Engineer: The target is a nuclear transport factor 2 family protein from Pseudolabrys, possibly a single domain of it: MRMTEAVSRATVEAFYEAYMSRDPERIGTFLDGDVEWHVGGPVDVMAVCGAWRGKAAVIDRFRNQVPKIIQFKKLDIEALLVDGGTSAMFGRVSSIHRATGRIINHRVSHLARYRDGKVTHFRVINDSLDAAEQFVGHRIDLNSDPDGAGGLIAV

The starting minibinder, 64 residues long, is: SKKEIVRSQIYILKSIINKEEFPPEKKEKILDMYFDLEDKFYKGEDLDSLEELAEDIIELIKEN

Modelled complex:
Amino acid sequence: MRMTEAVSRATVEAFYEAYMSRDPERIGTFLDGDVEWHVGGPVDVMAVCGAWRGKAAVIDRFRNQVPKIIQFKKLDIEALLVDGGTSAMFGRVSSIHRATGRIINHRVSHLARYRDGKVTHFRVINDSLDAAEQFVGHRIDLNSDPDGAGGLIAV
Amino acid sequence: SKKEIVRSQIYILKSIINKEEFPPEKKEKILDMYFDLEDKFYKGEDLDSLEELAEDIIELIKEN
Repeated sequence: MRMTEAVSRATVEAFYEAYMSRDPERIGTFLDGDVEWHVGGPVDVMAVCGAWRGKAAVIDRFRNQVPKIIQFKKLDIEALLVDGGTSAMFGRVSSIHRATGRIINHRVSHLARYRDGKVTHFRVINDSLDAAEQFVGHRIDLNSDPDGAGGLIAV
Repeated sequence: SKKEIVRSQIYILKSIINKEEFPPEKKEKILDMYFDLEDKFYKGEDLDSLEELAEDIIELIKEN
């Protein structure tokens, strides 16, 4: 049985150059027509979170949705691993929250899958509590359960 | 260590910038310097120069 095709590290690095440029058309050249793009986190407070299907939807996300929420500043890649048709990235993203002018800086990871040098699946995992607290501008009280059954979350 | 000192300075600067209000032009300049400092720190540039840059940002924050 033939393995699903590999992606070169050079292609993954080129994709990240496009990603960090924030140019929607340039990013789009790396996207499969049926790409699945997922950004994890509490969408109520982190409006950048959600799921997009299809190249046009992801291009629209970069062109029209994200810039209204944050001004991207940089992605500091701490590790970039490429194996087979998959890349994994661990790093730190920095931005300015448009609504409040606050610096948002938190750890992030990406898991991406590729076919024919194109991204077919892209999953963002944020350090969600840390990021959410920065978006709202204060600590989030995890014990505000109306039933009084406050809980601890291991993440 | 000097690296931990600079990291602490970056954290303190972020806190100050996020809590205080500034005229828009001054804030833009402060933010440009802050992100320059942060980028250079993660790229591993000279720690003495980064400590000086952090102090320059404090001076800018204090200006009228």

Analyst: All structures and binding outcomes here are computed from modelled interfaces, not measured.

Engineer: What does p.Leu31Met do to the starting binder?

Analyst: By the model, it is about as likely to bind as before. The edit replaces a branched hydrophobic side chain in helix 2 with a more flexible one. Neither version has a reliable placement on the target, so there are no contacts to compare. The starting design remains the baseline.

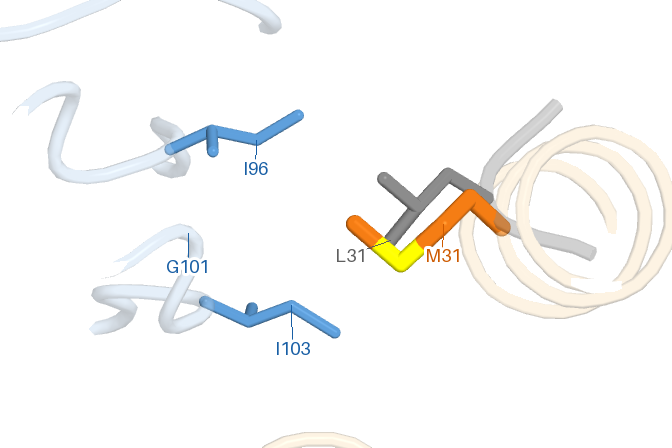
The binder's p.Leu31Met edit near target Ile96, Gly101 and Ile103, with the old side chain gray, the new one orange and target residues blue. These views use one predicted model apiece and draw its polar contacts as dashes; a bond that most other predictions lack is treated as absent in the text.

Engineer: And p.Phe35Asp, one turn along that helix?

Analyst: That mutant is less likely to bind, by the model, and is dropped. Again, neither version docks convincingly. Trading an aromatic ring for a small charged group may remove useful hydrophobic surface, but that is an inference from chemistry alone.

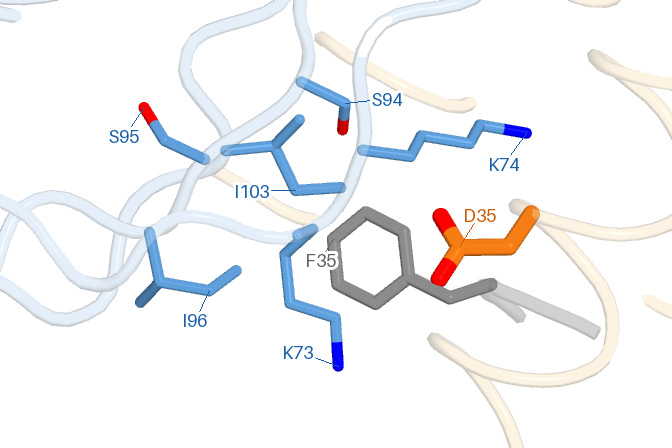
The p.Phe35Asp edit, with target Lys73, Lys74, Ser94, Ile96 and Ile103.

Engineer: How about p.Asp39Asn?

Analyst: The predicted chance of binding falls. This helix 2 edit removes a negative charge while keeping nearly the same shape. The binder's placement is uncertain before and after, so no contact accounts for the decline. The baseline is unchanged.

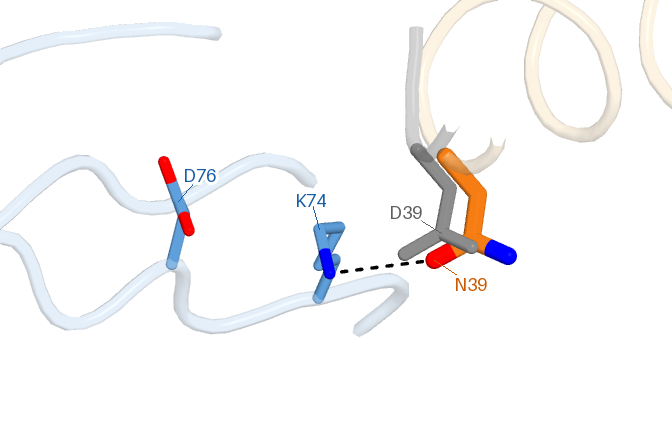
The p.Asp39Asn edit beside target Lys74 and Asp76.

Engineer: What happens with p.Tyr42Phe?

Analyst: The model finds this mutant more likely to bind, and it becomes the baseline. The binder now takes a well-defined position, with Phe42 in helix 2 resting against the target's Asp76. The only chemical difference is the loss of a hydroxyl. A buried hydroxyl needs both room and a hydrogen-bond partner, so the bare ring may fit more easily here.

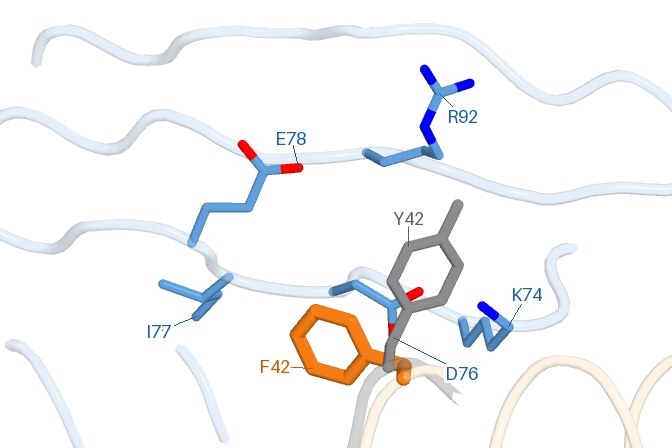
The p.Tyr42Phe edit, with target Lys74, Asp76, Glu78 and Arg92.

Engineer: Over in helix 1, what about p.Asn18Leu?

Analyst: Binding becomes far less likely in the model. In the baseline, Asn18 lies against the target's Arg102 and Ile103. Its backbone hydrogen-bonds to Arg102, and its side chain hydrogen-bonds to the backbone of Ile103. Leucine is similar in size but has no amide to make that side-chain bond, which may be why the mutant has no dependable pose. Asn18 stays.

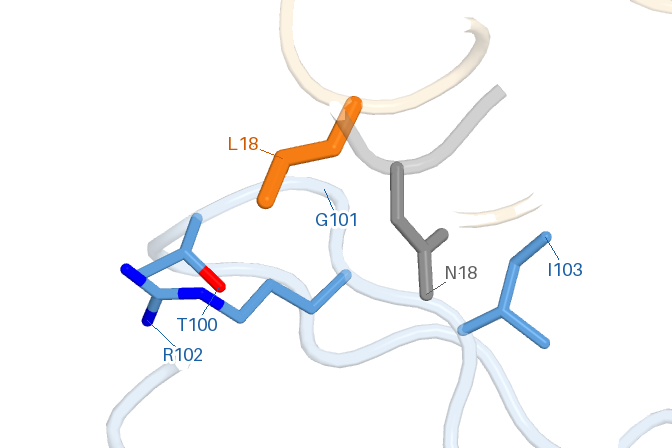
The p.Asn18Leu edit near target Gly101, Arg102 and Ile103.

Engineer: How does p.Tyr34Ile fare?

Analyst: It is much less likely to bind, by the model, and is set aside. The binder's Tyr34, in helix 2, leans on the target's Ile103; with isoleucine, the docking becomes uncertain. A shorter side chain that branches close to the backbone probably cannot cover the same surface as the ring, even though it is hydrophobic.

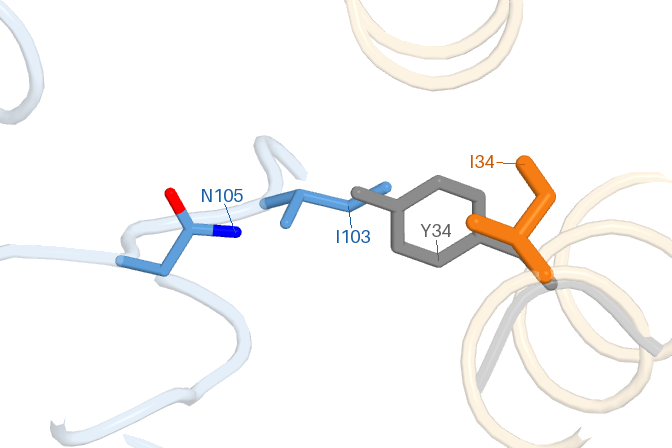
The p.Tyr34Ile mutant laid onto the baseline's pose, with target Ile103 and Asn105.

Engineer: Back at position 39, what does p.Asp39Ser give?

Analyst: A binder the model considers more likely to bind, and a new baseline. Asp39 sits close to the target's Asp76, one negative charge beside another. Ser39 instead hydrogen-bonds to Asp76 and Lys74, and fits against Lys74.

Other contacts adjust. The binder's Phe35 reaches Lys74, while its Glu38 gains a salt bridge with Arg92, moves near Asp76 and loses its hydrogen bonds to Ser94 and Asn105. The binder's Asn18 stops resting on Ile103 but still bonds to its backbone.

Relief of repulsion is a plausible contributor, yet asparagine also removes the charge and fares worse. Serine's small size and hydroxyl may matter, or the difference may lie in the background, since the asparagine mutant still has Tyr42.

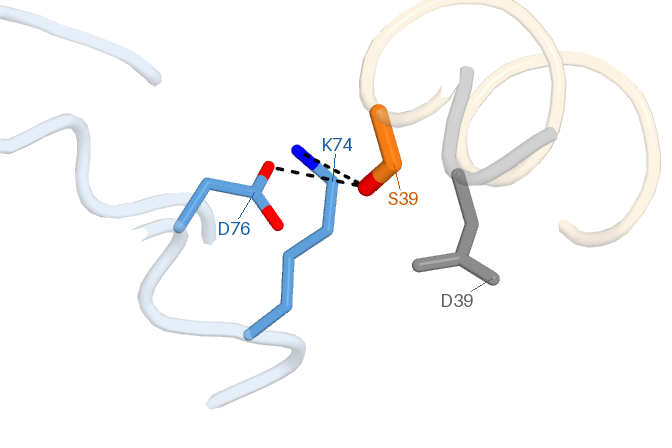
The p.Asp39Ser edit beside target Lys74 and Asp76.

Engineer: What is the effect of p.Glu21Pro?

Analyst: The predicted likelihood of binding hardly moves. Position 21 is in the loop after helix 1, and neither residue makes lasting contact with the target. Loops often accommodate proline's rigid backbone, as this one seems to. The edit is not carried forward.

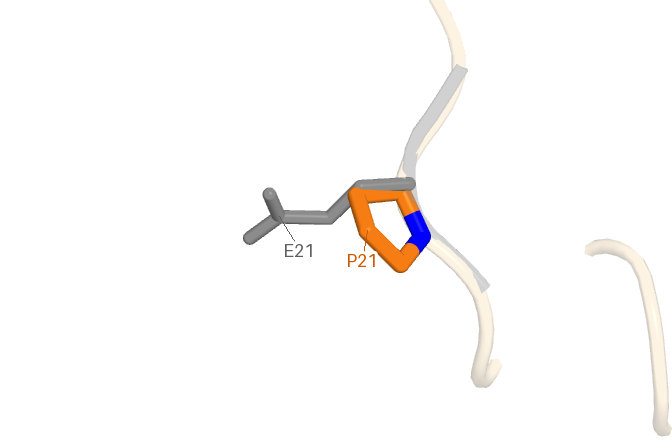
The p.Glu21Pro edit, with no target residue close enough to draw.

Engineer: And p.Ile58Phe, in helix 3?

Analyst: By the model, it is neither more nor less likely to bind. Isoleucine and phenylalanine both stay off the target, and the binder appears to tolerate the larger side chain. The baseline keeps Ile58.

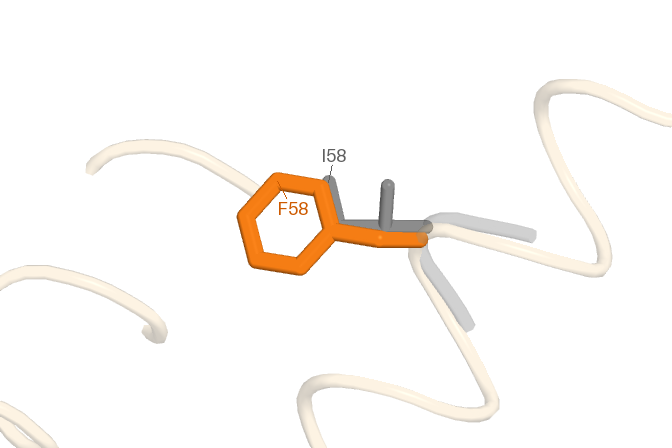
The p.Ile58Phe edit, with no target residue within drawing range.

Engineer: What about p.Asn18Ile?

Analyst: The modelled chance of binding drops steeply, so the edit is discarded. Asn18 rests on the target's Arg102 and hydrogen-bonds to the backbone of Ile103, whereas the mutant has no trustworthy placement. Two differently shaped hydrophobic side chains now give the same result, which points to the lost hydrogen bond as the likely cause.

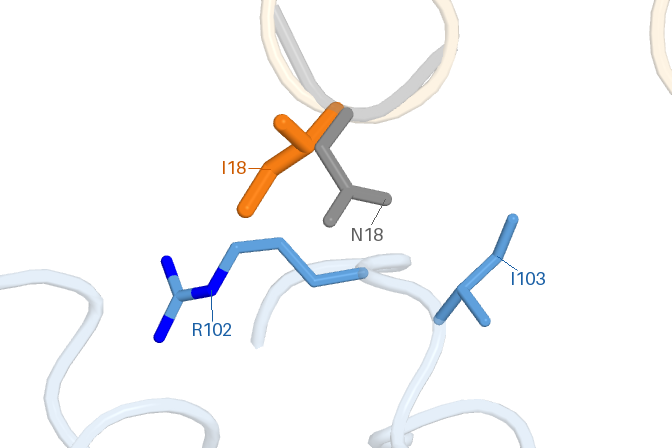
The p.Asn18Ile mutant laid onto the baseline's pose, with target Arg102 and Ile103.

Engineer: What comes of p.Lys19Asp + p.Glu38Asp + p.Glu63Ser?

Analyst: Together they make binding more likely, by the model, and all three enter the baseline. Position 19 in helix 1 and position 63 near the binder's end have no persistent target contact before or after. In helix 2, Glu38 rests on the target's Arg92 and forms salt bridges with it and Lys74, but also lies near the negative Asp76. The shorter Asp38 keeps only the bridge to Arg92 and avoids that repulsion.

Meanwhile, the binder's Lys43 gains a salt bridge with Asp76, and its Phe35 leaves Lys74. Better charge matching around Asp76 is a reasonable explanation, but none of these edits is isolated, so none can take the credit.

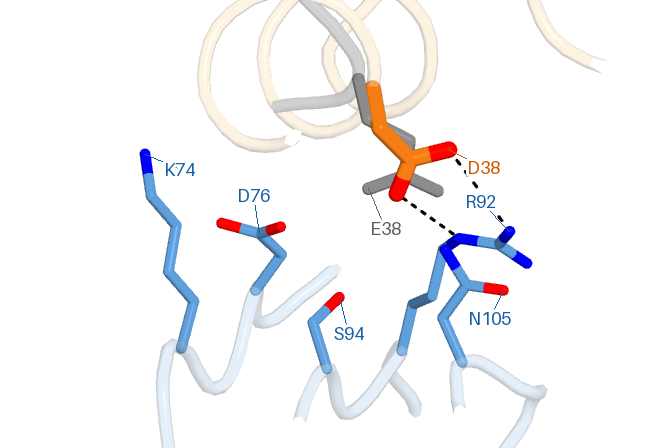
The p.Glu38Asp edit, with target Lys74, Asp76, Arg92, Ser94 and Asn105.

Engineer: Then p.Asp38Pro?

Analyst: This one is far less likely to bind, by the model. The salt bridge from Asp38 to the target's Arg92 is gone, and so is any well-defined pose. Proline also lacks the backbone hydrogen that a helix uses for hydrogen bonding, so it could distort helix 2. Lost charge, altered shape or both may be responsible. The baseline retains Asp38.

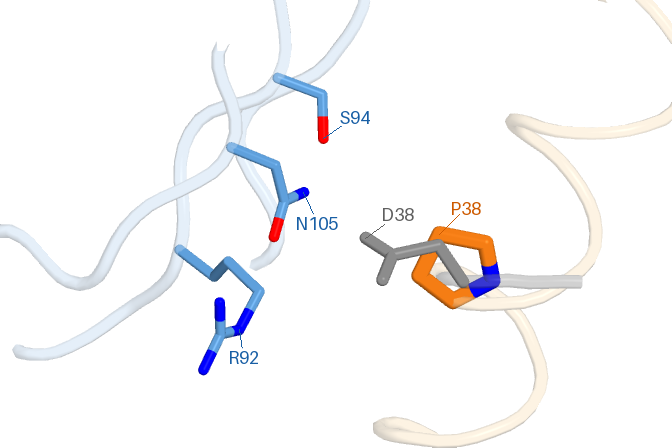
The p.Asp38Pro edit near target Arg92, Ser94 and Asn105.

Engineer: How does the model treat p.Ile10Val?

Analyst: It makes binding much less likely, and the edit is not kept. Neither residue at this helix 1 position holds a contact with the target, yet the binder shifts to a different pose. The contacts do not explain this. Valine is one carbon smaller and might alter how the binder's helices fit together, but that is conjecture.

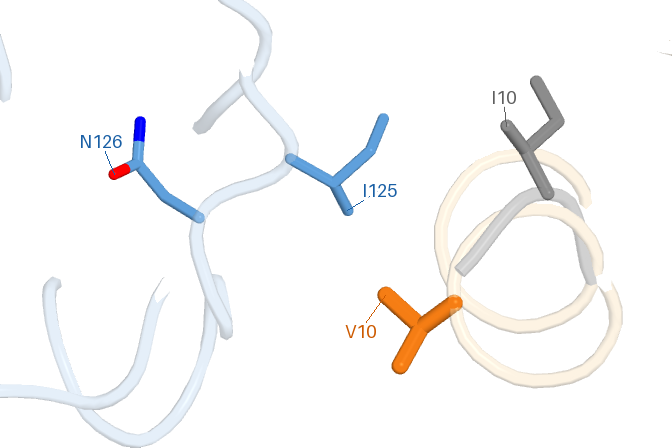
The p.Ile10Val edit, with the baseline binder laid onto the mutant's pose and target Ile125 and Asn126 drawn.

Engineer: What about p.Ile5Leu + p.Gln9Met + p.Lys62Glu?

Analyst: The predicted likelihood of binding falls sharply, and the baseline stands. Positions 5 and 9 are in helix 1 and position 62 is in helix 3. None has a sustained target contact in the baseline, but the mutant no longer docks reliably. No lost contact at these positions explains it, and the effect cannot be assigned to one edit.

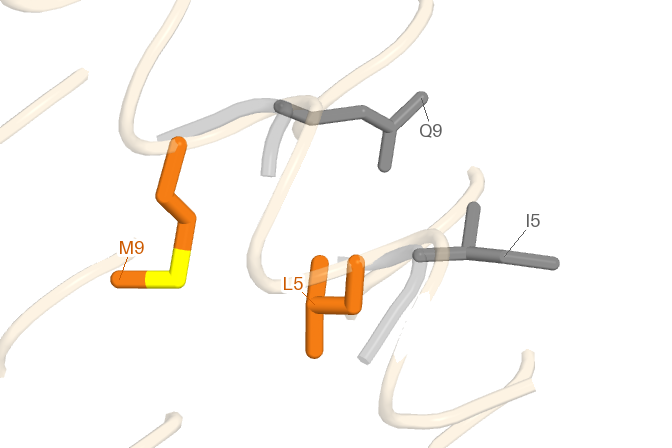
The p.Gln9Met and p.Ile5Leu edits laid onto the baseline's pose, with no target residue close enough to draw.

Engineer: And p.Phe22Leu + p.Glu25Lys + p.Ile58Phe + p.Lys62Glu?

Analyst: This mutant is more likely to bind, by the model, and takes over as the baseline. Position 22 is in the loop, 25 is in helix 2, and 58 and 62 are in helix 3. None engages the target steadily before or after. Elsewhere, the binder's Asp19 gains a salt bridge with the target's Arg102, while its Lys27 loses a hydrogen bond to the backbone of Gly101.

The edits may act indirectly, by adjusting how the binder presents its helices. On its own, p.Ile58Phe makes little difference in an earlier baseline, and p.Lys62Glu appears in both a losing and a winning combination, so the credit stays with the set.

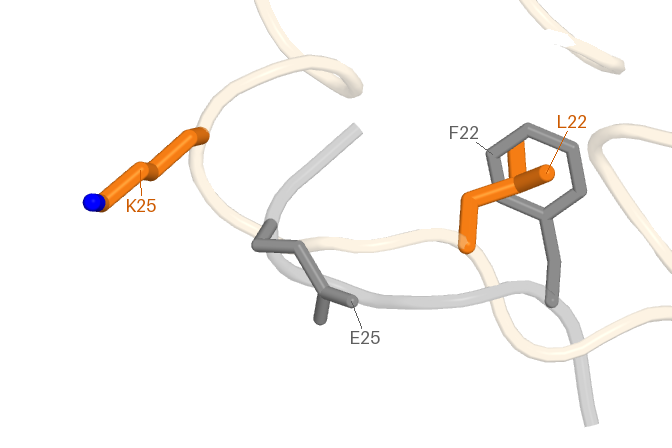
The p.Phe22Leu and p.Glu25Lys edits, with no target residue near enough to show.

Engineer: What does p.Glu55Asn do?

Analyst: It leaves the modelled chance of binding about where it is. The edit removes a charge from helix 3, where neither side chain has a regular partner on the target. Glu55 stays.

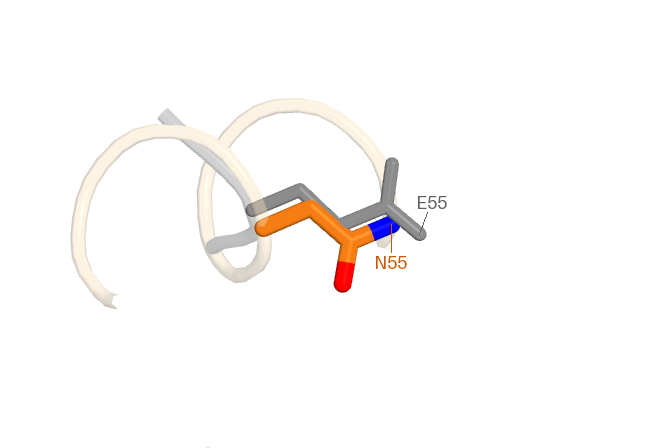
The p.Glu55Asn edit, with no target residue close enough to draw.

Engineer: Which design is best overall?

Analyst: The one carrying p.Lys19Asp + p.Phe22Leu + p.Glu25Lys + p.Glu38Asp + p.Asp39Ser + p.Tyr42Phe + p.Ile58Phe + p.Lys62Glu + p.Glu63Ser. By the model, it is far more likely to bind than the start, and its interface is predicted with confidence. Its sequence is: SKKEIVRSQIYILKSIINDEELPPKKKEKILDMYFDLDSKFFKGEDLDSLEELAEDIFELIESN

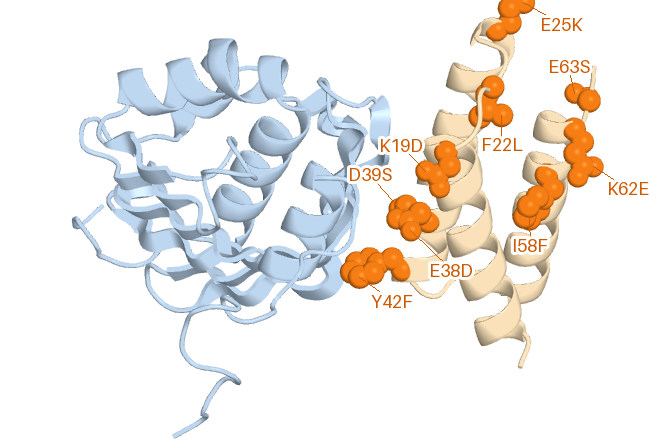
The whole final complex, with the target pale blue, the binder pale orange and the side chains that differ from the start as orange spheres.

Engineer: So what does this target want from a binder?

Analyst: The predictions favor two helices laid against a surface made mostly of strands. The target's Ile103 is a hydrophobic hub, covered by the binder's Lys14, Ile17, Leu31, Tyr34 and Phe35. Aromatic rings suit 34 and 35: Tyr34 also hydrogen-bonds to the target's Asn105, and Phe35 extends over Lys73, Ser94 and Ile96. At binder position 42, phenylalanine is favored over tyrosine, lying against the target's Asp76, Glu78, Gly91, Arg92 and Arg107.

Polar groups surround that packing. Binder position 18 calls for asparagine's hydrogen bond to the target's Ile103 backbone, and a small hydroxyl at 39 suits the target's Asp76. The binder's Asp19, Asp38 and Lys43 pair with the target's Arg102, Arg92 and Asp76, respectively, and its Lys14 hydrogen-bonds to Asn105 and Gln134. These last pairings are seen in the model, but their separate contributions are not established.

The predictions argue against hydrophobic replacements at binder position 18, giving up the rings at 34 or 35, proline at 38, and negative charge close to the target's Asp76. They also favor leaving the early part of helix 1 intact, particularly Ile10, where even a small edit with no direct target contact can move the whole binder.